Interviewer: The target is YhzD-like protein, and this is its sequence: MYHLTVYDQDGNKLHDAPLEADHDLEARIKGMEWLKQHHYEECPYRIFHTSGRLIAFQSHKGKITG
The starting design is an antibody Fv, with the heavy chain (HC) and light chain (LC) each numbered sequentially from its first residue: VH: QVQLVQSGAEVKKPGSSVKVSCKASGGSVSKLMISWVRQAPGQGLEWMGWIIANLGMTNYAQKFQGRVIITADESSNTAYMELNSLKSEDTAVYYCAKNFQSSGDESDYSAIGVFDIWGQGTMVTVSS VL: DIVLTQTPLSLPVSLGDQASISCRSSQSLVDSNGNTYLHWYLQKPGQSPKLLIYKVSNRASGVPDRFSGSGSGTDFTLKISRVEAEDLGVYFCSQSVGDSPVTFGAGTKLELK

Here is the predicted structure of the unmutated complex.
């Protein structure tokens, strides 16, 4: 019932898959765990319920050159 | 099995701060979901907040937002709860407690808010 | 916050009696997947709370069969089929549904007559 999408700062899709959770808080926690494991915690992402309810997100911040 | 051992009793003056420690054994404090719950003398239980340290996540009850800081130190395997701007009504026993997780799944958060292991409690007395 | 109302607040018993403790919530404790997040703890004198039952009816490890939980929606019951001396203390219900703060009932003191 939950889903995680992750993009890089250039808009390329890094992840787009179901997220196994029984309720919103668990979904937020598991989503953050996935992001940390893949080192994507600074990427744009969305965690949402398939009904359309948004659980957590991080918007695109614009590219920072390095 | 995880065990939680807390620091000793403290006597504090109003306006000061207290920092209570909760040392874990039998598991890594950074991977546990640790809650803090307090109990004023002769009163019920009041949840204060939780931490999942390896995810950089904390959550505080609205009543304590701005006064409570929950942290963890992986090197000492210890969680901490700091309560600032103490008042007499903050006199209580403070408990740390571990959220239930199944033994076969380190990412099992299906029973959030179920506290299966508790520390022994720390009495904090705030008096002038 | 979700309010949990326990009755009775004090329950005098004789050893061997059946005891029944009620917990009523100000709103449903059922989440979007159909699970109910109502739990029971026992706090013996001078001790930390100890988990007895989680998610209505699941006994925690080491909890004797004489403890059973039941209920649905907003009305929940803890039963002790035959009270023993080690069962004396204060029983708390607790809820952890959704993103709401965890809350506890005021407690029911199980004590000898």
């Amino acid at each position: 019932m939950y889903h995680l999408t992750v993009y890089d700062q250039d808009g390329n899709k890094l992840h787009d898959a179901p997220l196994e959770a029984d309720h919103d808080l668990e979904a937020r926690i598991k989503g953050m765990e996935w992001l940390k494991q893949h080192h994507y915690e600074e990427c744009p992402y969305r965690i949402f319920h398939t009904s359309g309810r948004l659980i957590a997100f991080q918007s695109h911040k614009g590219k920072i050159t390095g | 099995q995880v065990q939680l051992v807390q620091s000793g009793a403290e006597v504090k003056k109003p306006g000061s701060s207290v920092k209570v420690s909760c040392k874990a054994s039998g598991g890594s404090v950074s991977k546990l979901m640790i809650s803090w719950v307090r109990q004023a003398p002769g009163q019920g239980l009041e949840w204060m907040g939780w931490i999942i340290a390896n995810l950089g996540m904390t959550n505080y009850a609205q009543k304590f937002q701005g006064r409570v800081i929950i942290t963890a130190d992986e090197s000492s395997n210890t969680a901490y709860m700091e309560l600032n701007s103490l008042k007499s009504e903050d006199t209580a026993v403070y408990y740390c407690a571990k959220n239930f997780q199944s033994s076969g799944d380190e990412s099992d958060y299906s029973a959030i808010g179920v506290f299966d292991i508790w520390g022994q409690g720390t009495m904090v007395t705030v008096s002038s | 916050d979700i309010v949990l109302t326990q009755t009775p607040l004090s329950l005098p018993v004789s050893l061997g009696d059946q005891a029944s403790i009620s917990c009523r919530s100000s709103q449903s404790l059922v989440d979007s997947n159909g699970n109910t997040y109502l739990h029971w703890y026992l706090q013996k004198p001078g001790q930390s709370p100890k988990l007895l039952i989680y998610k209505v009816s699941n006994r925690a490890s080491g909890v004797p069969d004489r403890f059973s939980g039941s209920g649905s929606g907003t009305d929940f019951t803890l039963k002790i089929s035959r009270v023993e001396a080690e069962d004396l203390g204060v029983y708390f219900c607790s809820q952890s549904v959704g993103d709401s703060p965890v809350t506890f009932g005021a407690g029911t003191k199980l004590e000898l007559k």
Everything discussed here, structures and outcomes alike, is a model's computed view of the interface and not a laboratory measurement.

Interviewer: The first variant is HC Ser102Pro/Asp108Tyr/Tyr109Thr, all in CDR-H3. How does it compare with the starting design?

Designer: It is predicted to be strongly beneficial, so it becomes the parent sequence. HC Asp108 sits close to the target's Glu26, acid facing acid. Tyr108 instead packs against target Ile29 and Glu33 and adds a backbone hydrogen bond to Glu33. Thr109 still covers Glu26 and Ile29, as Tyr109 does, and also reaches Lys30. HC residue 102 has no lasting target contact in either version. Removing the charge clash probably helps, but the three mutations arrive together and can't be ranked.

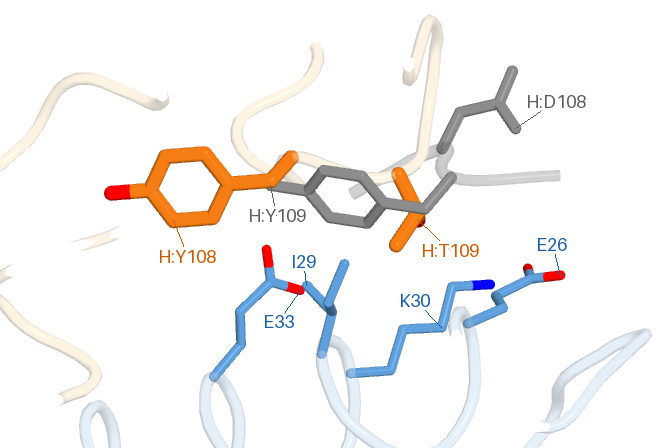
HC Tyr109Thr and Asp108Tyr beside target residues Glu26, Ile29, Lys30 and Glu33, with the old side chains in gray, the new ones in orange and the target in blue. The close-ups each come from a single predicted structure, whose polar contacts are dashed; the description keeps to bonds found in a majority of the models.

Interviewer: Next come HC Ser107Arg in CDR-H3 and LC Asp99Asn in CDR-L3. What happens?

Designer: This variant is predicted to be strongly deleterious, and the parent sequence stays. HC Ser107 hydrogen-bonds to target Glu33; Arg107 hardly meets it, despite carrying the opposite charge. LC Asp99 bonds to His23 and to the backbone of Asp24 and Leu25. Asn99 keeps the backbone bonds but loses the one to His23. A neutral side chain is probably a weaker partner for a histidine, though the pair of mutations leaves the blame shared.

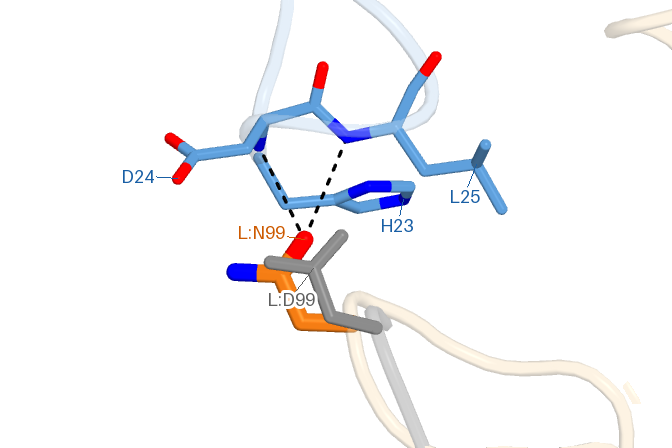
LC Asp99Asn beside target residues His23, Asp24 and Leu25.

Interviewer: What about HC Asn54Tyr/Asp105Gly/Thr109Tyr, with position 54 in CDR-H2 and the other two in CDR-H3?

Designer: Strongly deleterious, according to the prediction, so nothing is carried forward. Tyr54 keeps Asn54's packing on target Lys36 and adds a hydrogen bond to Glu33. Tyr109 keeps Thr109's contacts and also bonds to Glu33. Residue 105 touches nothing steadily before or after. Yet neighbors suffer: HC Ser107 and the backbone of HC Tyr108 both lose their bonds to Glu33, and HC Trp50 leaves Ile29. A bulky residue at 109 may be crowding the loop.

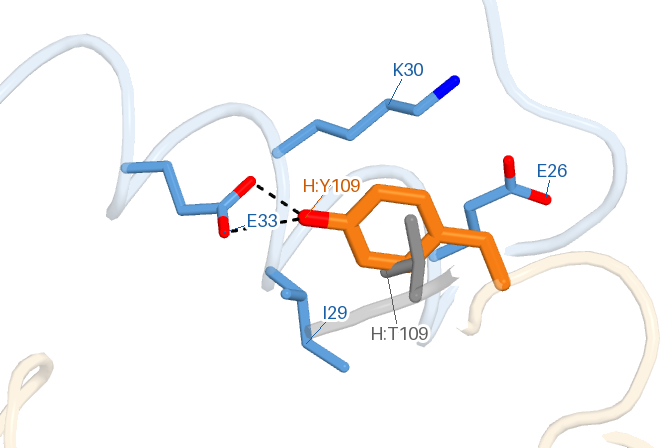
HC Thr109Tyr beside target residues Glu26, Ile29, Lys30 and Glu33.

Interviewer: Then there is HC Asn59Ile/Thr109Gln, the first at the end of CDR-H2 and the second in CDR-H3.

Designer: That variant is also predicted to be strongly deleterious, and the parent sequence is unchanged. Thr109 rests on target Glu26, Ile29 and Lys30, whereas Gln109 holds only Lys30. The bonds from HC Ser107 and the Tyr108 backbone to Glu33 disappear as well. Position 59 makes only slight contact with the target in both versions. Glutamine's longer, more polar side chain is probably a poorer neighbor for Ile29, although Asn59Ile could contribute.

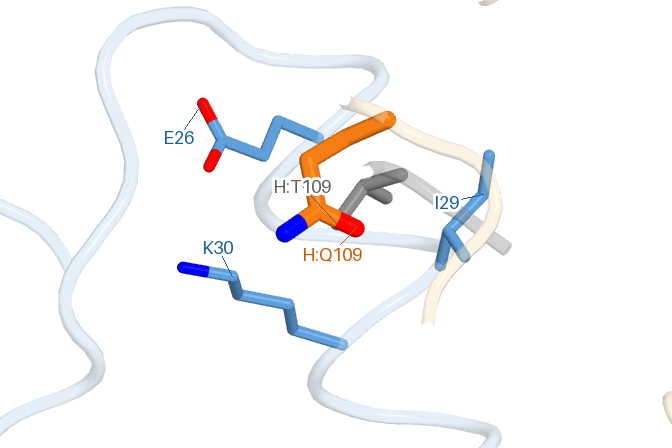
HC Thr109Gln beside target residues Glu26, Ile29 and Lys30.

Interviewer: How does HC Thr58Asp/Thr109Tyr/Ala111Thr fare, with 58 in CDR-H2 and 109 and 111 in CDR-H3?

Designer: It is predicted to be strongly deleterious, and the parent sequence holds. The backbone of HC Thr58 hydrogen-bonds to target Arg28, but Asp58 has no lasting contact, even though its charge is opposite to arginine's. Tyr109 keeps its packing and gains a bond to Glu33. Beside it, HC Tyr108 loses both its packing on Ile29 and its backbone bond to Glu33. Position 111 stays clear of the target. Two large neighboring tyrosines may compete for the same space.

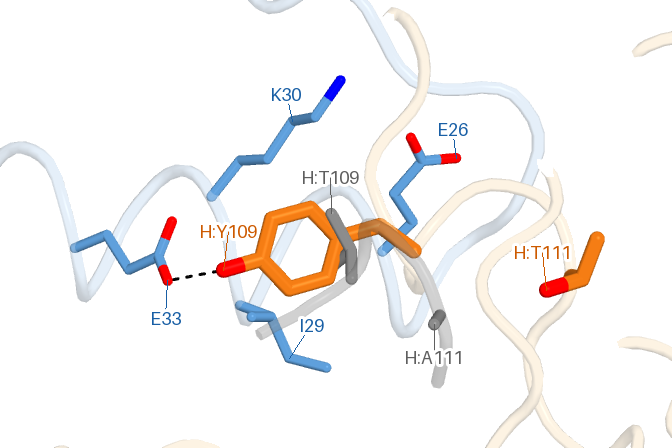
HC Thr109Tyr and Ala111Thr beside target residues Glu26, Ile29, Lys30 and Glu33.

Interviewer: Now HC Trp50Phe/Ser103Gly, in CDR-H2 and CDR-H3 respectively.

Designer: The prediction is beneficial, and this variant becomes the parent sequence. Trp50 packs on target Leu25 and Ile29; Phe50 keeps only Leu25. Position 103 has no steady contact either way. Elsewhere the tally is mixed: the LC Gly98 backbone gains a bond to His23 and LC Asp31 packs on Asp22, while HC Ser107 loses its bond to Glu33, HC Ile112 leaves Leu25 and LC Asp99 loses its bond to His23. These contacts don't account for the gain, nor do they show which mutation matters.

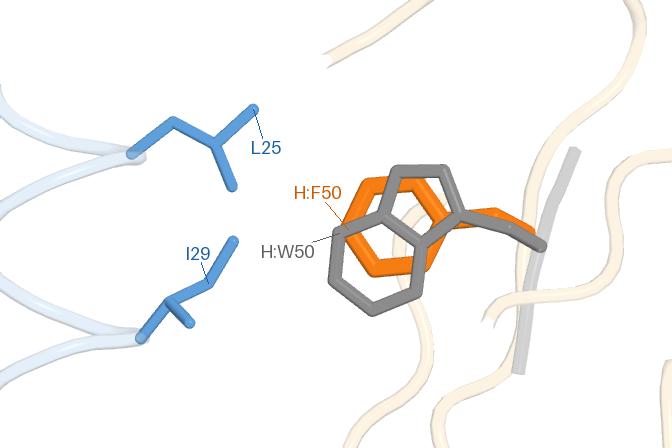
HC Trp50Phe beside target residues Leu25 and Ile29.

Interviewer: With Phe50 in the parent sequence, what does HC Phe50Trp/Leu55Phe do, both in CDR-H2?

Designer: It is predicted to be deleterious, so Phe50 and Leu55 remain. Trp50 regains Ile29 alongside Leu25, and Phe55 packs on the same target residues as Leu55: Met32, Glu33 and Lys36. HC Glu106 even comes to rest on Lys36. On contacts alone the variant looks no poorer, so they don't explain the result. One possibility is that the added aromatic bulk fits less comfortably.

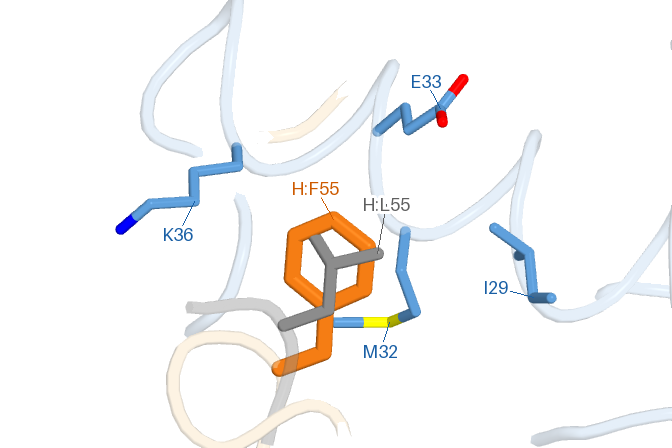
HC Leu55Phe beside target residues Ile29, Met32, Glu33 and Lys36.

Interviewer: Next, HC Gly104Arg in CDR-H3 with LC Asn33His in CDR-L1?

Designer: Beneficial, by the prediction, and it is carried forward as the new parent sequence. LC Asn33 only grazes target Asp22, while His33 hydrogen-bonds to Glu26. HC Ser107 also recovers its bond to Glu33. Position 104 has no lasting contact as glycine or arginine. A polar ring that can take up positive charge plausibly suits an acidic neighbor, but Gly104Arg can't be ruled out as a contributor.

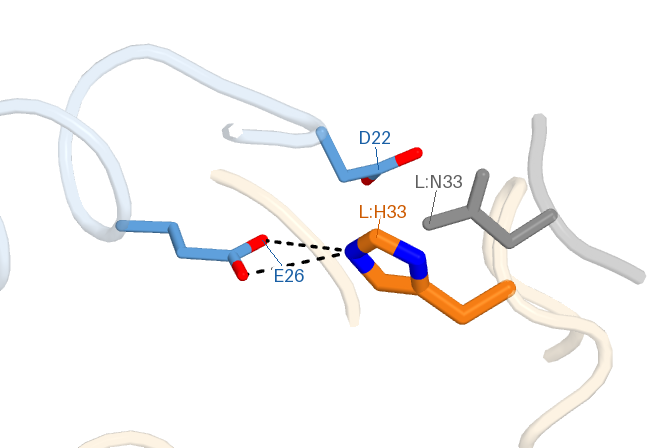
LC Asn33His beside target residues Asp22 and Glu26.

Interviewer: What does HC Asn54Tyr/Thr109Tyr do to this parent sequence?

Designer: The pair is predicted to be deleterious and isn't kept. Tyr54 still packs on target Lys36 and adds a backbone bond to it. Tyr109 holds Glu26 and Ile29 but gives up Lys30, which HC Ser107 now touches. HC Tyr108 loses Ile29, and the LC Gly98 backbone loses its bond to His23. Crowding between the two tyrosines at 108 and 109 again seems a reasonable inference.

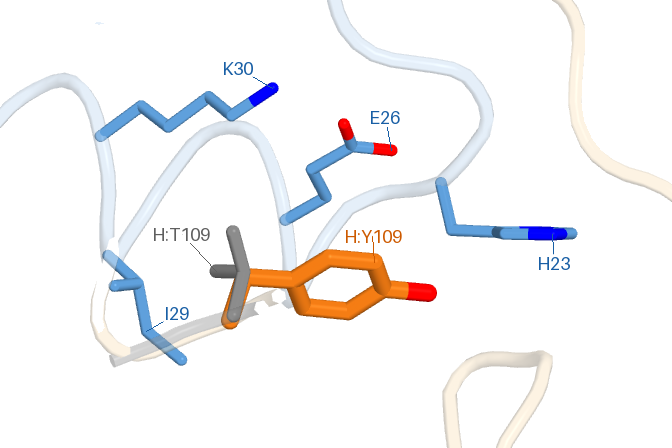
HC Thr109Tyr beside target residues His23, Glu26, Ile29 and Lys30.

Interviewer: And if HC Thr58Asp accompanies HC Thr109Tyr instead?

Designer: That combination is predicted to be deleterious too, leaving the parent sequence in place. Here Asp58 retains the backbone bond to target Arg28, so losing that bond can't be the cause. Tyr109 trades Lys30 for Leu25, and LC Asp99 also reaches Leu25. Against that, HC Ile52 and Tyr108 both leave Ile29, and HC Asn54 leaves Lys36. The larger side chain at 109 may be disturbing its surroundings.

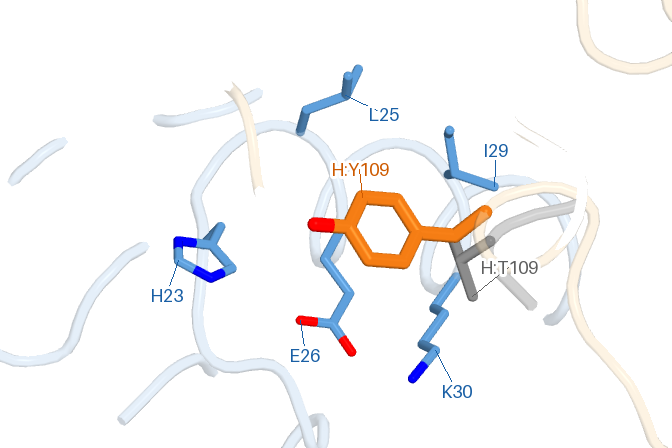
HC Thr109Tyr beside target residues His23, Leu25, Glu26, Ile29 and Lys30.

Interviewer: Consider HC Leu55Ile in CDR-H2 with LC Gly98Ala in CDR-L3.

Designer: Small as these changes are, the variant is predicted to be strongly deleterious, and the parent sequence stands. Ile55 picks up target Ile29 but drops Lys36, which HC Asn54 also leaves. Ala98 packs on His23 in place of glycine's backbone bond to it. The backbone bonds from HC Thr58 to Arg28 and from HC Tyr108 to Glu33 vanish. Isoleucine's different branching may fit less well, but the two mutations can't be separated.

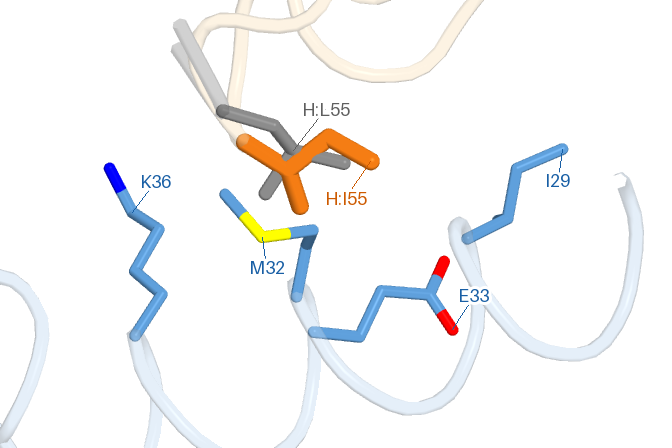
HC Leu55Ile beside target residues Ile29, Met32, Glu33 and Lys36.

Interviewer: What if HC Asn54Tyr/Thr58Asp/Thr109Tyr are all combined?

Designer: The triple variant is predicted to be deleterious, and the parent sequence remains. Tyr54 packs on target Lys36 just as Asn54 does, while Asp58 is left with only a glancing touch on Arg28. Tyr109 loses Lys30, and HC Tyr108 and Ile52 lose Ile29. New packing by HC Met57 on Met32 and by Ser107 on Lys30 evidently doesn't compensate. Crowding at 109 is a likely factor, not a proven one.

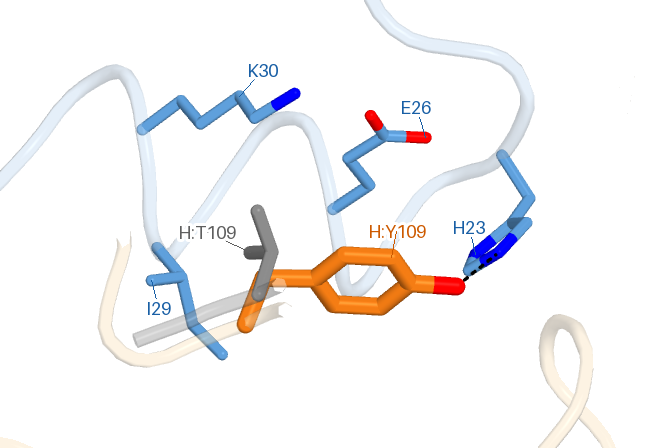
HC Thr109Tyr beside target residues His23, Glu26, Ile29 and Lys30.

Interviewer: How about HC Asn54Tyr with LC His33Ser in CDR-L1?

Designer: It is predicted to be neutral, so the parent sequence doesn't change. Tyr54 keeps the packing on target Lys36. Ser33 gives up His33's hydrogen bond to Glu26 but forms one to Asp22, while LC Ser32 loses its backbone bond to Asp22. One acidic partner replaces another, which may be why little changes overall.

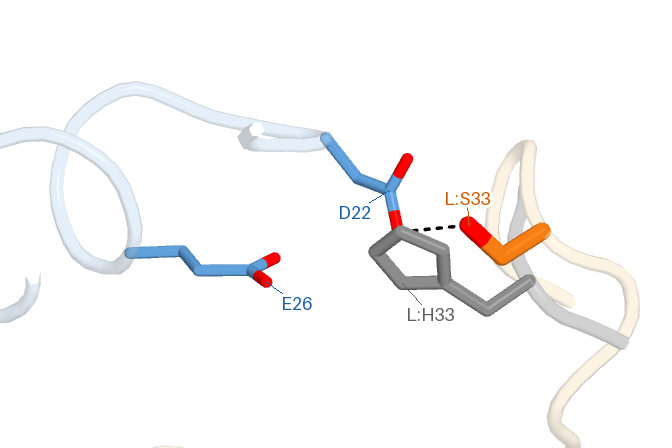
LC His33Ser beside target residues Asp22 and Glu26.

Interviewer: Then HC Phe100Leu/Thr109Tyr, both in CDR-H3?

Designer: Deleterious is the prediction, and the variant is set aside. Position 100 has no steady target contact in either form. Tyr109 keeps target Glu26 and Ile29 but not Lys30. HC Tyr108 loses Ile29, the LC Gly98 backbone loses its bond to His23, and LC Asp99 no longer packs on Asp24. The tyrosine's size probably matters here, though Phe100Leu could also act indirectly through the loop.

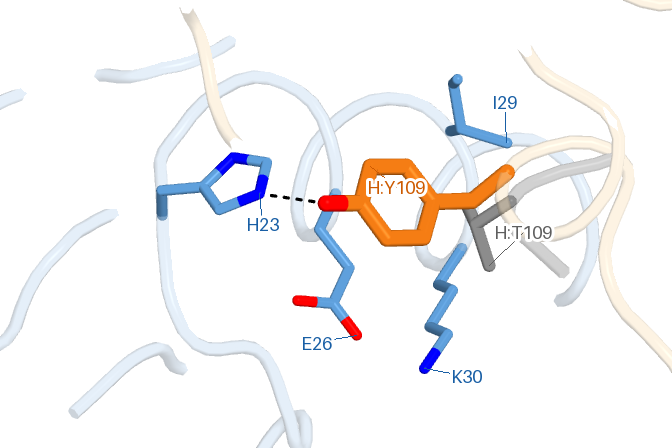
HC Thr109Tyr beside target residues His23, Glu26, Ile29 and Lys30.

Interviewer: And HC Leu55Gly/Ile112Leu with LC Asp31Phe, in CDR-H2, CDR-H3 and CDR-L1?

Designer: This one is predicted to be strongly deleterious, so the parent sequence is retained. Leu55 packs on target Met32, Glu33 and Lys36; Gly55, with no side chain, just brushes Lys36. Leu112 extends from Leu25 to Glu26 and Ile29. Phe31 removes an acid lying near Asp22 and packs on Asp22 and His23, and LC Asn35 and Tyr37 gain bonds to Asp22. Losing the greasy contact at 55 probably outweighs those gains, though the mutations aren't tested apart.

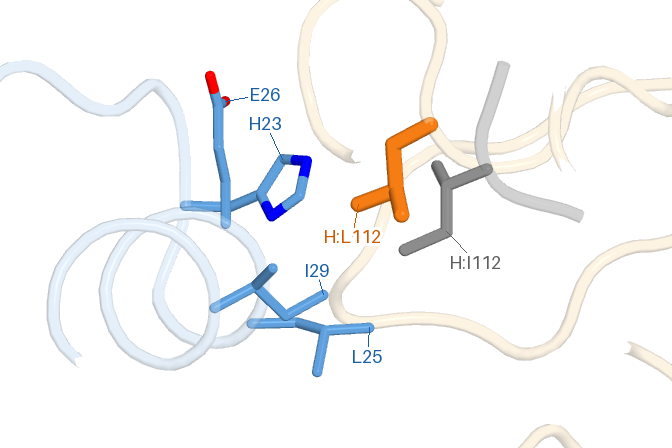
HC Ile112Leu beside target residues His23, Leu25, Glu26 and Ile29.

Interviewer: Which design finishes as the overall best?

Designer: The variant that brings in HC Gly104Arg and LC Asn33His, on top of HC Trp50Phe/Ser103Gly and HC Ser102Pro/Asp108Tyr/Tyr109Thr. It is predicted to be strongly beneficial relative to the starting design, with a confidently modeled interface. Its sequence is: VH: QVQLVQSGAEVKKPGSSVKVSCKASGGSVSKLMISWVRQAPGQGLEWMGFIIANLGMTNYAQKFQGRVIITADESSNTAYMELNSLKSEDTAVYYCAKNFQPGRDESYTSAIGVFDIWGQGTMVTVSS VL: DIVLTQTPLSLPVSLGDQASISCRSSQSLVDSHGNTYLHWYLQKPGQSPKLLIYKVSNRASGVPDRFSGSGSGTDFTLKISRVEAEDLGVYFCSQSVGDSPVTFGAGTKLELK

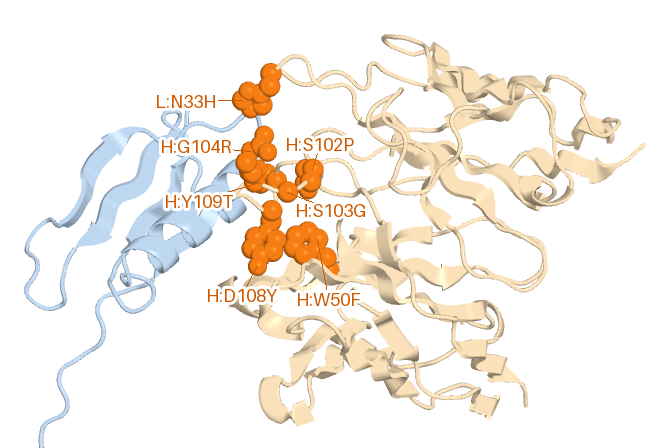
The whole final complex, with the target in pale blue, the binder in pale orange and the side chains that differ from the start as orange spheres.

Interviewer: So what does this target want from a binder?

Designer: The predictions favor a heavy chain that lies along the helix from Leu25 to Lys36, and a light chain that holds the turn around Asp22 to Asp24.

On HC, position 55 favors leucine: phenylalanine, isoleucine and glycine all appear in poorer variants, always with company. Position 50 needs an aromatic to cover Leu25, with phenylalanine tentatively ahead of tryptophan. Position 109 favors a small threonine over tyrosine or glutamine. Every return to Tyr109 costs neighboring Tyr108 a contact, though other mutations are always present. Tyr108 serves Ile29 and Glu33 without placing an acid near Glu26. Ser107 can bond to Glu33, and arginine there does poorly alongside LC Asp99Asn. Position 54 seems to tolerate asparagine or tyrosine. Thr58Asp is never tried without Thr109Tyr, so its own effect is unknown.

On LC, Asp99 is worth keeping for its bonds to the backbone of Asp24 and Leu25, despite the nearby acid. Gly98 offers a backbone bond to His23. Position 33 favors a polar side chain that can bond to Glu26 or Asp22, and histidine and serine look similar.

What to avoid, on these predictions, is extra bulk at HC 109, loss of the leucine at HC 55, and an acid facing Glu26. A longer list of contacts is no guarantee either, since several variants gain contacts and are still predicted to be worse.